The target was a DUF2250 domain-containing protein from the candidate division Zixibacteria: MKLKEKYILANCCQPAEDDLITGYYSHDNFIKVHRSDCPNLAKAETSRLVSLDWPDIIQNDEFIPGDDYSSLDEIDFDILAHHYRMGIDYSLAVAALLNLDDKTVFERHRKLRQMSLLERVEPVMVQYRKNIVKNKWIKHRNHTYYDLTDKGRDYLKYHDHNS

The starting design was a 77-residue minibinder: NDEEEWKEFKEAIRSIIRAYINNPDYLKRALLVVREMLFSTDNEEIKNTIRRIYRILIKYGGDREEAYRKLKEVLDQ

This is the structural model for those sequences.
């Protein structure tokens, strides 16, 4: 059984295909897959728990993107690649790092979210990034944060392989 | 003092690159440090160099040999 890249089986409970599963969103942007009855989930921060089902997390090797794929350009894929490597981030940081206009990135983040290639994430998911940049990580609650979805990962990988 | 800031910048980048080349699990840490450095400087020429390094790591980070070759070109090795 091969999981999509974002998911890693937890070692503590070794979930099997017929088990009910729950995910834990880790600090390194992986989702650890646990049995839903795993005792370690009782200790977990509830805001990091993610509802999972096996068909949604198993890798399909024959992926073909939907018709909406043709609406994506290189700016869109650069933003998806940023989230693939960097994980959760906000529009102004993406714009600064990719040397893109702020308005362009705001519009593209909205577009990519509407296409389900990115998703908005709650600020609590980013609090463990702590003050990596001293005195510059001060306005988390003033930013909208995005993370790459499984669909977004599939579209990006397809683009990288077929372009 | 721009020359001192450039010296400190290059030392930091070389340290991060060395860690990443020695252990690919450090790619994410390298990206986070590069991001931190971009927001820590007001020097536009250093910012532009940081953005080039960032694009190399995003694009070539899965291939450490190719990434290293391109990073050396940016740092004038």
């Amino acid at each position: 059984m091969k999981l999509k890249e974002k998911y890693i089986l937890a070692n503590c409970c070794q979930p099997a295909e017929d088990d009910l599963i729950t995910g834990y969103y880790s600090h390194d942007n992986f989702i650890k897959v646990h049995r839903s009855d795993c005792p370690n989930l009782a200790k977990a921060e509830t805001s990091r728990l993610v509802s999972l089902d096996w068909p949604d997390i198993i890798q399909n090797d024959e992926f073909i993107p939907g018709d909406d794929y043709s609406s994506l350009d290189e700016i869109d894929f650069d933003i998806l690649a940023h989230h693939y490597r960097m994980g959760i981030d906000y529009s102004l940081a993406v714009a600064a790092l990719l040397n893109l206009d702020d308005k362009t990135v705001f519009e593209r983040h909205r577009k990519l979210r509407q296409m389900s290639l990115l998703e908005r994430v709650e600020p609590v998911m980013v609090q463990y990034r702590k003050n990596i940049v001293k005195n510059k990580w001060i306005k988390h609650r003033n930013h909208t944060y995005y993370d790459l979805t499984d669909k977004g990962r599939d579209y990006l990988k397809y683009h990288d392989h077929n372009s | 003092n721009d020359e001192e800031e450039w010296k400190e910048f290059k030392e930091a980048i070389r340290s991060i690159i060395r860690a990443y080349i020695n252990n690919p699990d450090y790619l994410k840490r390298a990206l986070l440090v590069v991001r931190e450095m971009l927001f820590s400087t007001d020097n536009e020429e250093i910012k532009n160099t940081i953005r080039r390094i960032y694009r190399i790591l995003i694009k070539y980070g899965g291939d450490r040999e190719e990434a290293y070759r391109k990073l050396k070109e940016v740092l004038d090795q």

The site centred on a mostly helical stretch of the target, from Ala81 to Asn99, where hydrophobic Met86, Ala96, Leu97 and Leu98 lay among polar His82, Arg85 and Asp89. The binder faced it with its second and third helices. All structures and binding effects here were computed, and experiments might show otherwise. Each trial edited the best binder so far, called the template, and was compared with it.

The first trial put glutamine in place of Arg51 and leucine in place of Ile58, both in helix 3. Arg51 had hydrogen-bonded to the backbone of the target's Ala96 and touched Asn99, while Ile58 had rested against Ala81 and Arg85. Predicted binding was greatly improved, and this design became the template. Gln51 kept the arginine's contacts, and Leu58 added the target's His82, although a backbone hydrogen bond to Arg85 was no longer seen. Leucine's shape may have fitted better, or shedding a positive charge may have helped.

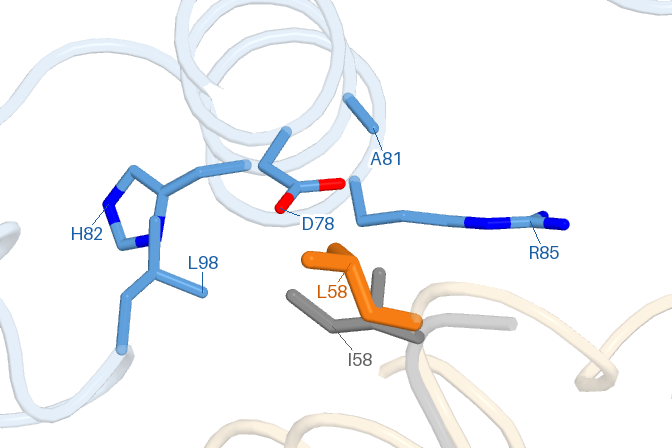
Leucine in place of Ile58 near Ala81, His82 and Arg85, with the old side chain gray, the new one orange and target residues blue. Only one of the repeated predictions is pictured each time, with dashes for its possible hydrogen bonds; the text goes by what most predictions agree on, which may be fewer bonds.

Next came glutamate in place of Asp25 and methionine in place of Phe39, in helix 2. Asp25 had no lasting partner, whereas Phe39 lay over the target's Ala93 and Ala96. Computed binding went down sharply. The variant could not be placed reliably, so its contacts were unknown. Flexible methionine may have covered the two small alanines less well than a rigid ring.

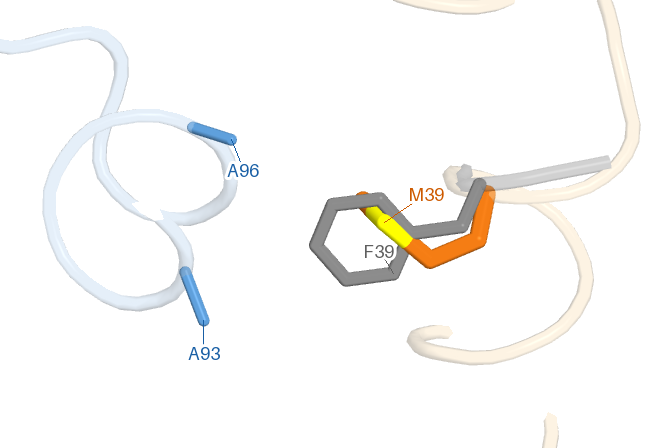
Methionine in place of Phe39, overlaid on the template's pose by the target's Ala93 and Ala96.

The third trial paired methionine in place of Phe39 with alanine in place of Gly62, a loop residue that grazed the target's Arg85. These edits were predicted to weaken binding greatly, again leaving the binder's position uncertain. Suspicion fell on the methionine shared by both trials, though it was never tested alone.

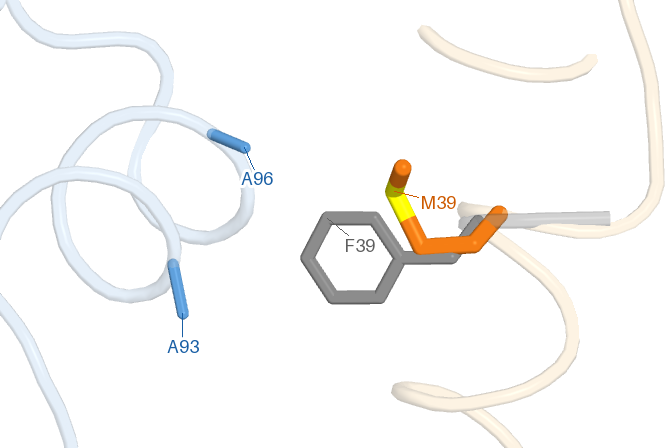
Methionine in place of Phe39 in this variant, superimposed on the template beside the target's Ala93 and Ala96.

Helix 3 then received phenylalanine in place of Arg55 and threonine in place of Leu58. In the template, Arg55 formed a salt bridge with the target's Asp78 and lay against Leu98, hydrogen-bonding to its backbone. Leu58 sat against the target's Ala81, His82 and Arg85. The pair was expected to reduce affinity severely, and no dependable complex emerged. Phenylalanine cannot supply arginine's polar bonds, and threonine offers less hydrophobic surface than leucine, so either could have been responsible.

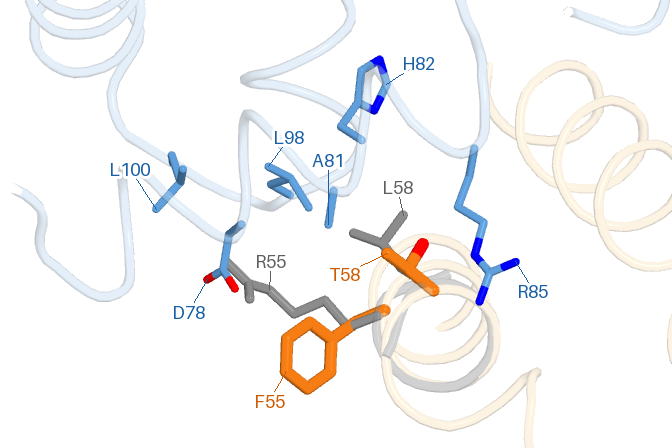
Phenylalanine in place of Arg55 and threonine in place of Leu58, overlaid on the template's pose near the target's Asp78, His82 and Leu98.

The fifth trial placed isoleucine in place of Val34, which made no regular contact, and valine in place of Leu38, which touched the target's Ala96 and Leu97. Computed binding went up, and both edits were carried forward. Val38 kept both partners, and Ile34 just reached the target's Leu97. Enlarging one side chain while trimming another a helical turn away may have evened out the hydrophobic face.

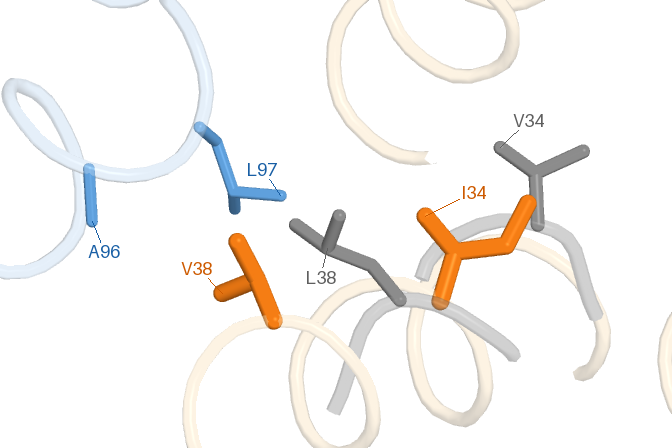
Isoleucine in place of Val34 and valine in place of Leu38, with the target's Ala96 and Leu97.

Arginine in place of Lys59 and aspartate in place of Tyr60 changed two helix 3 residues with no stable hold on the target. Predicted binding was much reduced. Yet Arg59 formed salt bridges with the target's Glu74 and Asp78 and touched its Phe77, while the backbone of Asp60 bonded to Arg85. The binder's Val38 did lose the target's Ala96, but the contacts explained the result poorly. Replacing an aromatic ring with a charge may have disturbed the binder's own fold.

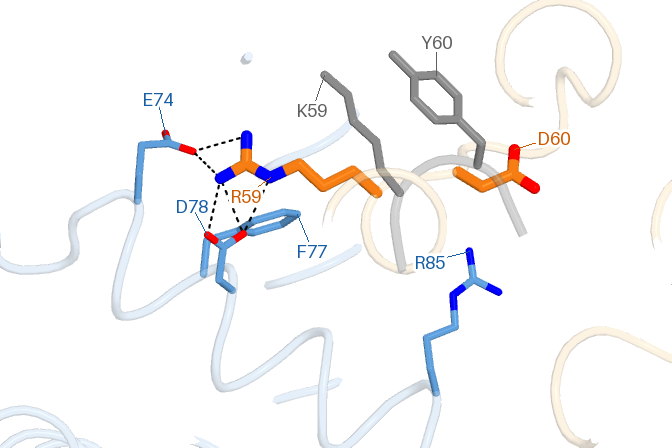
Arginine in place of Lys59 and aspartate in place of Tyr60, with the target's Glu74, Phe77, Asp78 and Arg85.

The seventh trial introduced proline in place of Ser15, in helix 1, and isoleucine in place of Met37, in helix 2. Neither old residue had engaged the target. Predicted binding was essentially unchanged, and the template stayed. The new side chains also remained off the interface, which probably explained the lack of effect.

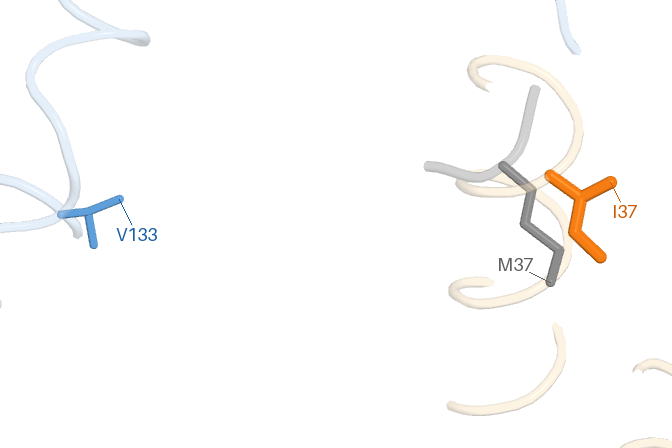
Isoleucine in place of Met37, with the target's Val133.

Glycine in place of Gln51 came with methionine in place of Leu57. Gln51 had bonded to the backbone of the target's Ala96 and touched Asn99, while Leu57 only brushed Arg85. Computed binding fell steeply, and the variant had no well-defined position. Glycine removes the hydrogen-bonding side chain and tends to loosen helices, a plausible cause, although methionine may have contributed.

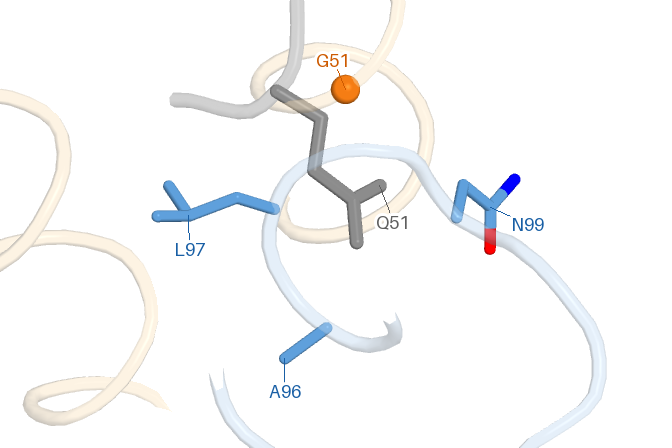
Glycine in place of Gln51, with the target's Ala96, Leu97 and Asn99.

The ninth trial used histidine in place of Lys28, which leaned on the target's Met86, and valine in place of Arg55, the partner of its Asp78 and Leu98. Together they were predicted to weaken binding considerably. No trustworthy contacts could be read, but valine is short and uncharged, so the loss of arginine's polar bonds was a likely factor.

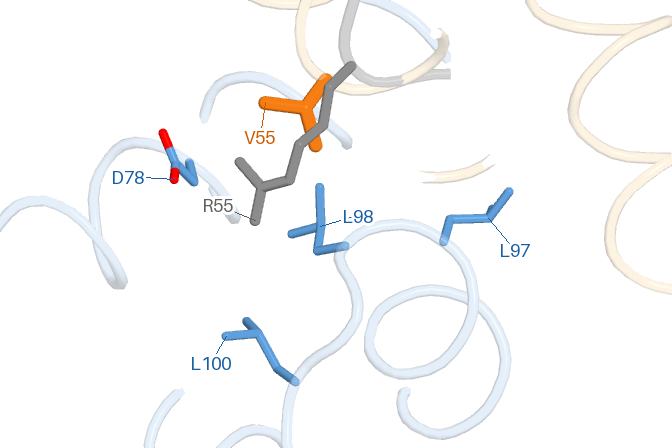
Valine in place of Arg55, with the target's Asp78 and Leu98.

Aspartate in place of both Glu36 and Ser40 altered two helix 2 positions without persistent target contacts. Computed binding stayed about level, and neither edit was kept. Asp36 merely skimmed the target's Ile132 and Asp40 found no partner, so the added charge apparently had little to act on.

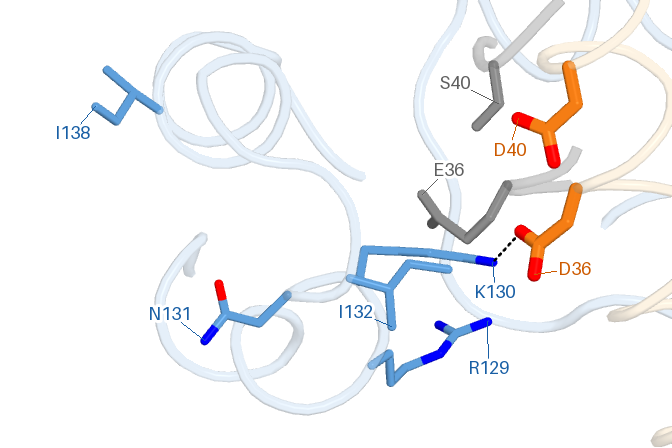
Aspartate in place of Glu36 and Ser40, with the target's Arg129, Lys130 and Ile132.

The eleventh trial tried tryptophan in place of Val33, which touched the target's Ile132, and tyrosine in place of the unengaged Ser40. Affinity was expected to remain much the same, so the template stood. Neither ring settled against the target, suggesting that the Ile132 contact was dispensable and that bulk alone added little.

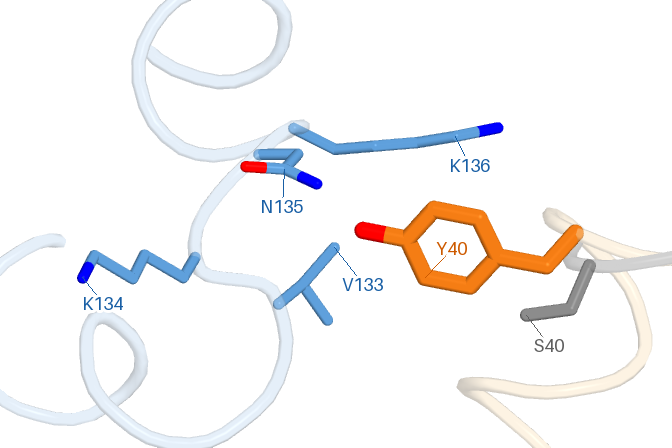
Tyrosine in place of Ser40, with the template laid onto the new pose and the target's Val133 to Lys136 drawn.

Isoleucine in place of Arg55 was then combined with serine in place of Gly61. The arginine had linked the target's Asp78 and Leu98, and the loop glycine had lightly touched Arg85. Predicted binding was heavily reduced, with no reliable arrangement of the two proteins. Another hydrophobic replacement pointed to a need for arginine's charge and reach, though serine's share was unknown.

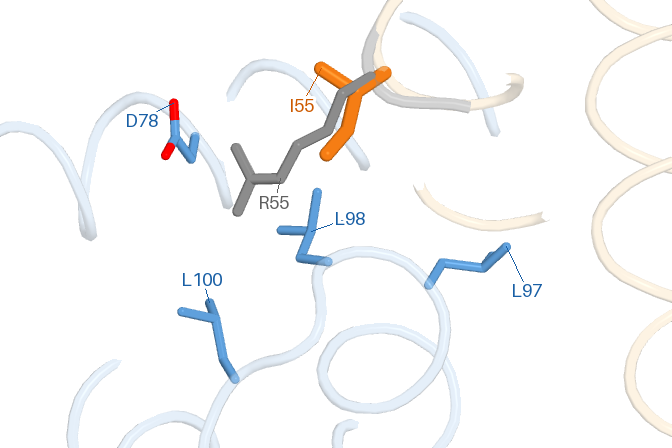
Isoleucine in place of Arg55, overlaid on the template's pose by the target's Asp78 and Leu98.

The thirteenth trial put glutamine in place of Arg55 and glycine in place of Leu58, residues that between them contacted the target's Asp78, Ala81, His82, Arg85 and Leu98. A large drop in computed binding followed, and the binder's placement was unresolved. Glutamine can donate hydrogen bonds but cannot form a salt bridge, and glycine probably left a gap where leucine had sat.

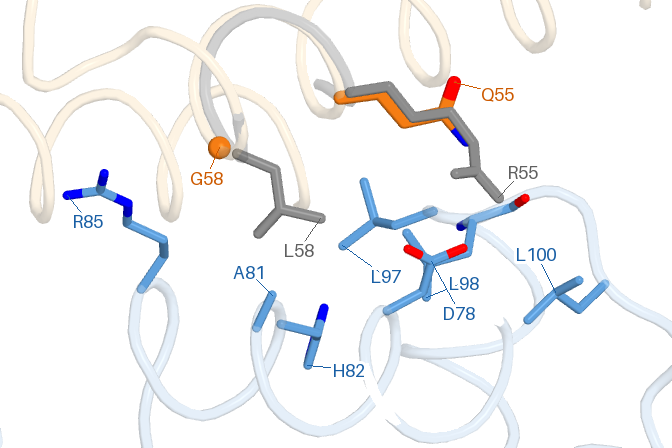
Glutamine in place of Arg55 and glycine in place of Leu58, superimposed on the template near the target's Asp78, His82 and Leu98.

Aspartate in place of the unengaged Glu36 returned alongside leucine in place of Phe39, which covered the target's Ala93 and Ala96. Predicted binding was about unchanged, and the edits were set aside. Asp36 made no lasting contact, while Leu39 held Ala93 alone. A branched hydrophobic side chain thus seemed an adequate substitute for the ring.

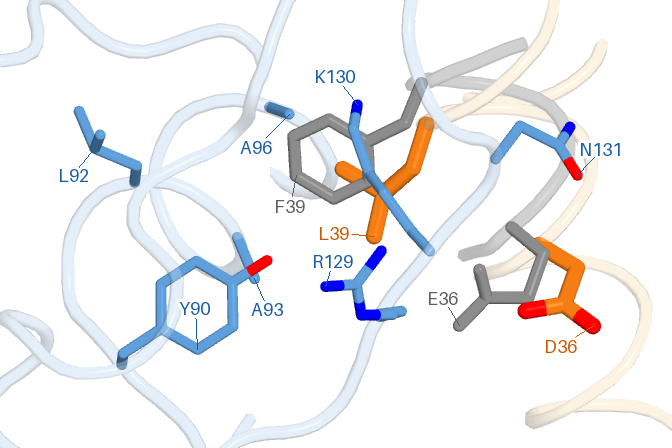
Leucine in place of Phe39 and aspartate in place of Glu36, with the target's Ala93, Ala96 and Arg129.

The fifteenth trial set tyrosine in place of both Phe39, over those same target alanines, and Leu58, against the target's Ala81, His82 and Arg85. This was expected to reduce affinity greatly, and it yielded no credible bound structure. Tyrosine may have been too bulky at position 58, or its hydroxyl unsuited to the nonpolar patch facing position 39.

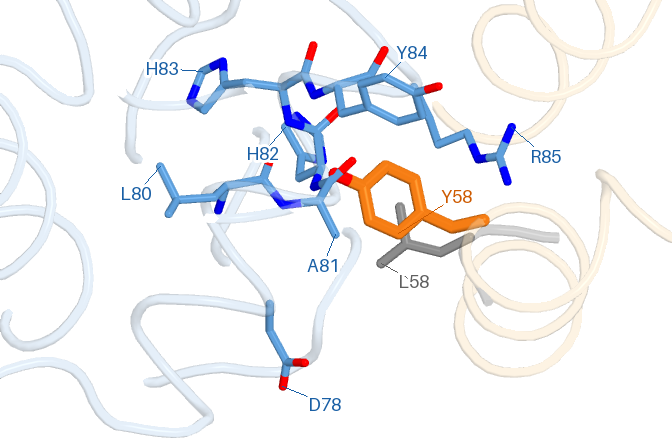
Tyrosine in place of Leu58, overlaid on the template's pose among the target's Ala81, His82 and Arg85.

Next were arginine in place of Glu45, a helix 3 residue with no target partner, and aspartate in place of Gly62, which grazed the target's Arg85. The edits were predicted to strengthen binding, and both entered the template. Asp62 formed a salt bridge with Arg85, while Arg45 stayed unengaged. Elsewhere, the binder's Tyr54 gained packing against the target's His82, and its Leu27 lost contact with Arg85. The salt bridge was the likeliest reason, though an indirect effect of Arg45 could not be excluded.

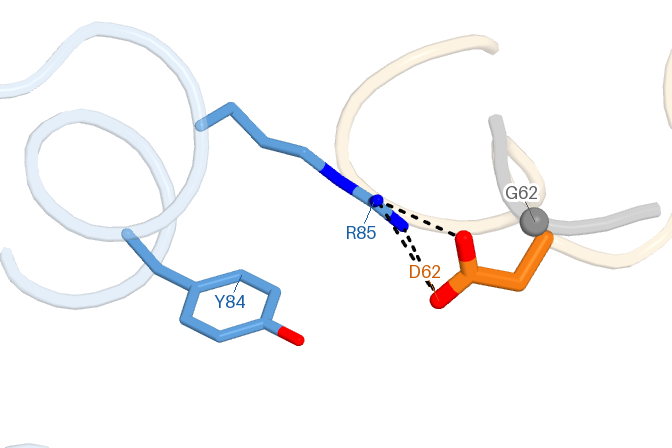
Aspartate in place of Gly62, with the target's Tyr84 and Arg85.

The seventeenth trial brought asparagine in place of Ile34 and isoleucine in place of Tyr54. Ile34 had brushed the target's Leu97, whereas Tyr54 had hydrogen-bonded to His82 and nestled among it, Met86, Leu97 and Leu98. Computed binding went far down, and the variant could not be positioned with confidence. Isoleucine lacks tyrosine's hydroxyl and reach, and asparagine made a hydrophobic spot polar, so both may have been costly.

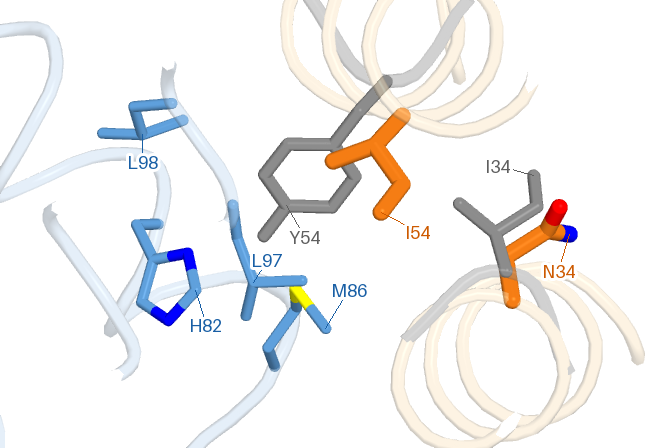
Isoleucine in place of Tyr54 and asparagine in place of Ile34, with the target's His82, Met86, Leu97 and Leu98.

Lysine in place of both Arg35 and Phe39 followed. Arg35 had lain along the target's Met86 and Leu97 and formed a salt bridge with Asp89, and Phe39 had covered Ala93 and Ala96. Predicted binding was sharply reduced. Lys35 reproduced the arginine's contacts, but Lys39 left the alanines, and the binder's Tyr54 lost its packing against His82. This suggested that a charge facing the nonpolar patch was the main problem.

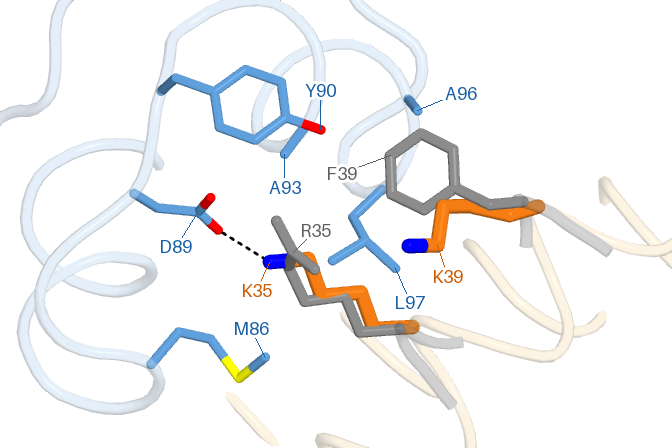
Lysine in place of Arg35 and Phe39, with the target's Met86, Asp89, Ala93 and Ala96.

The nineteenth trial put lysine in place of Ile34 and glutamate in place of Leu57, which had made glancing contact with the target's Leu97 and Arg85, respectively. The combination was predicted to weaken binding substantially. Glu57 gained a salt bridge with Arg85, but Lys34 found no partner. Although helix 2 picked up other contacts, its Leu31, Arg35 and Val38 lost the target's Arg85, Met86 and Leu97, respectively. Charges at two hydrophobic positions may have shifted the helices at a cost the salt bridge could not repay.

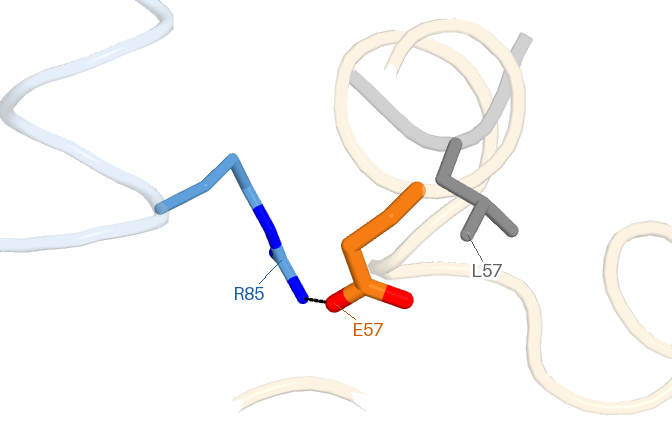
Glutamate in place of Leu57, with the target's Arg85.

The best design overall was the template from the sixteenth trial: NDEEEWKEFKEAIRSIIRAYINNPDYLKRALLVIREMVFSTDNERIKNTIQRIYRILLKYGDDREEAYRKLKEVLDQ

It carried Ile34, Val38, Arg45, Gln51, Leu58 and Asp62 as its edits. Its interface was modelled with confidence, and its predicted binding was greatly improved over the start.

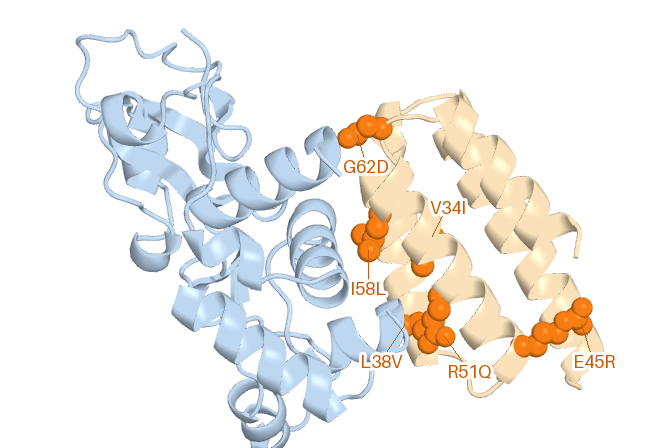
The final complex, with the target pale blue, the binder pale orange and side chains that differ from the start as orange spheres.

The predictions favored a binder with a hydrophobic centre: Tyr54 among the target's His82, Met86, Leu97 and Leu98, a medium-sized Leu58 against Ala81, His82 and Arg85, aliphatic residues at 34 and 38 near Leu97, and phenylalanine or leucine at 39 over Ala93. Around it, they favored polar side chains with specific target partners: Arg55 for Asp78 and the Leu98 backbone, a long positive residue at 35 for Asp89, Gln51 for the Ala96 backbone, and Asp62 for Arg85. Because edits came in pairs, these preferences remained inferences. The predictions disfavored variants that replaced Arg55 or Tyr54, put glycine at 51, moved to small or aromatic residues at 58, used methionine at 39, or placed charges at 34, 39, 57 or 60, even when a new salt bridge appeared.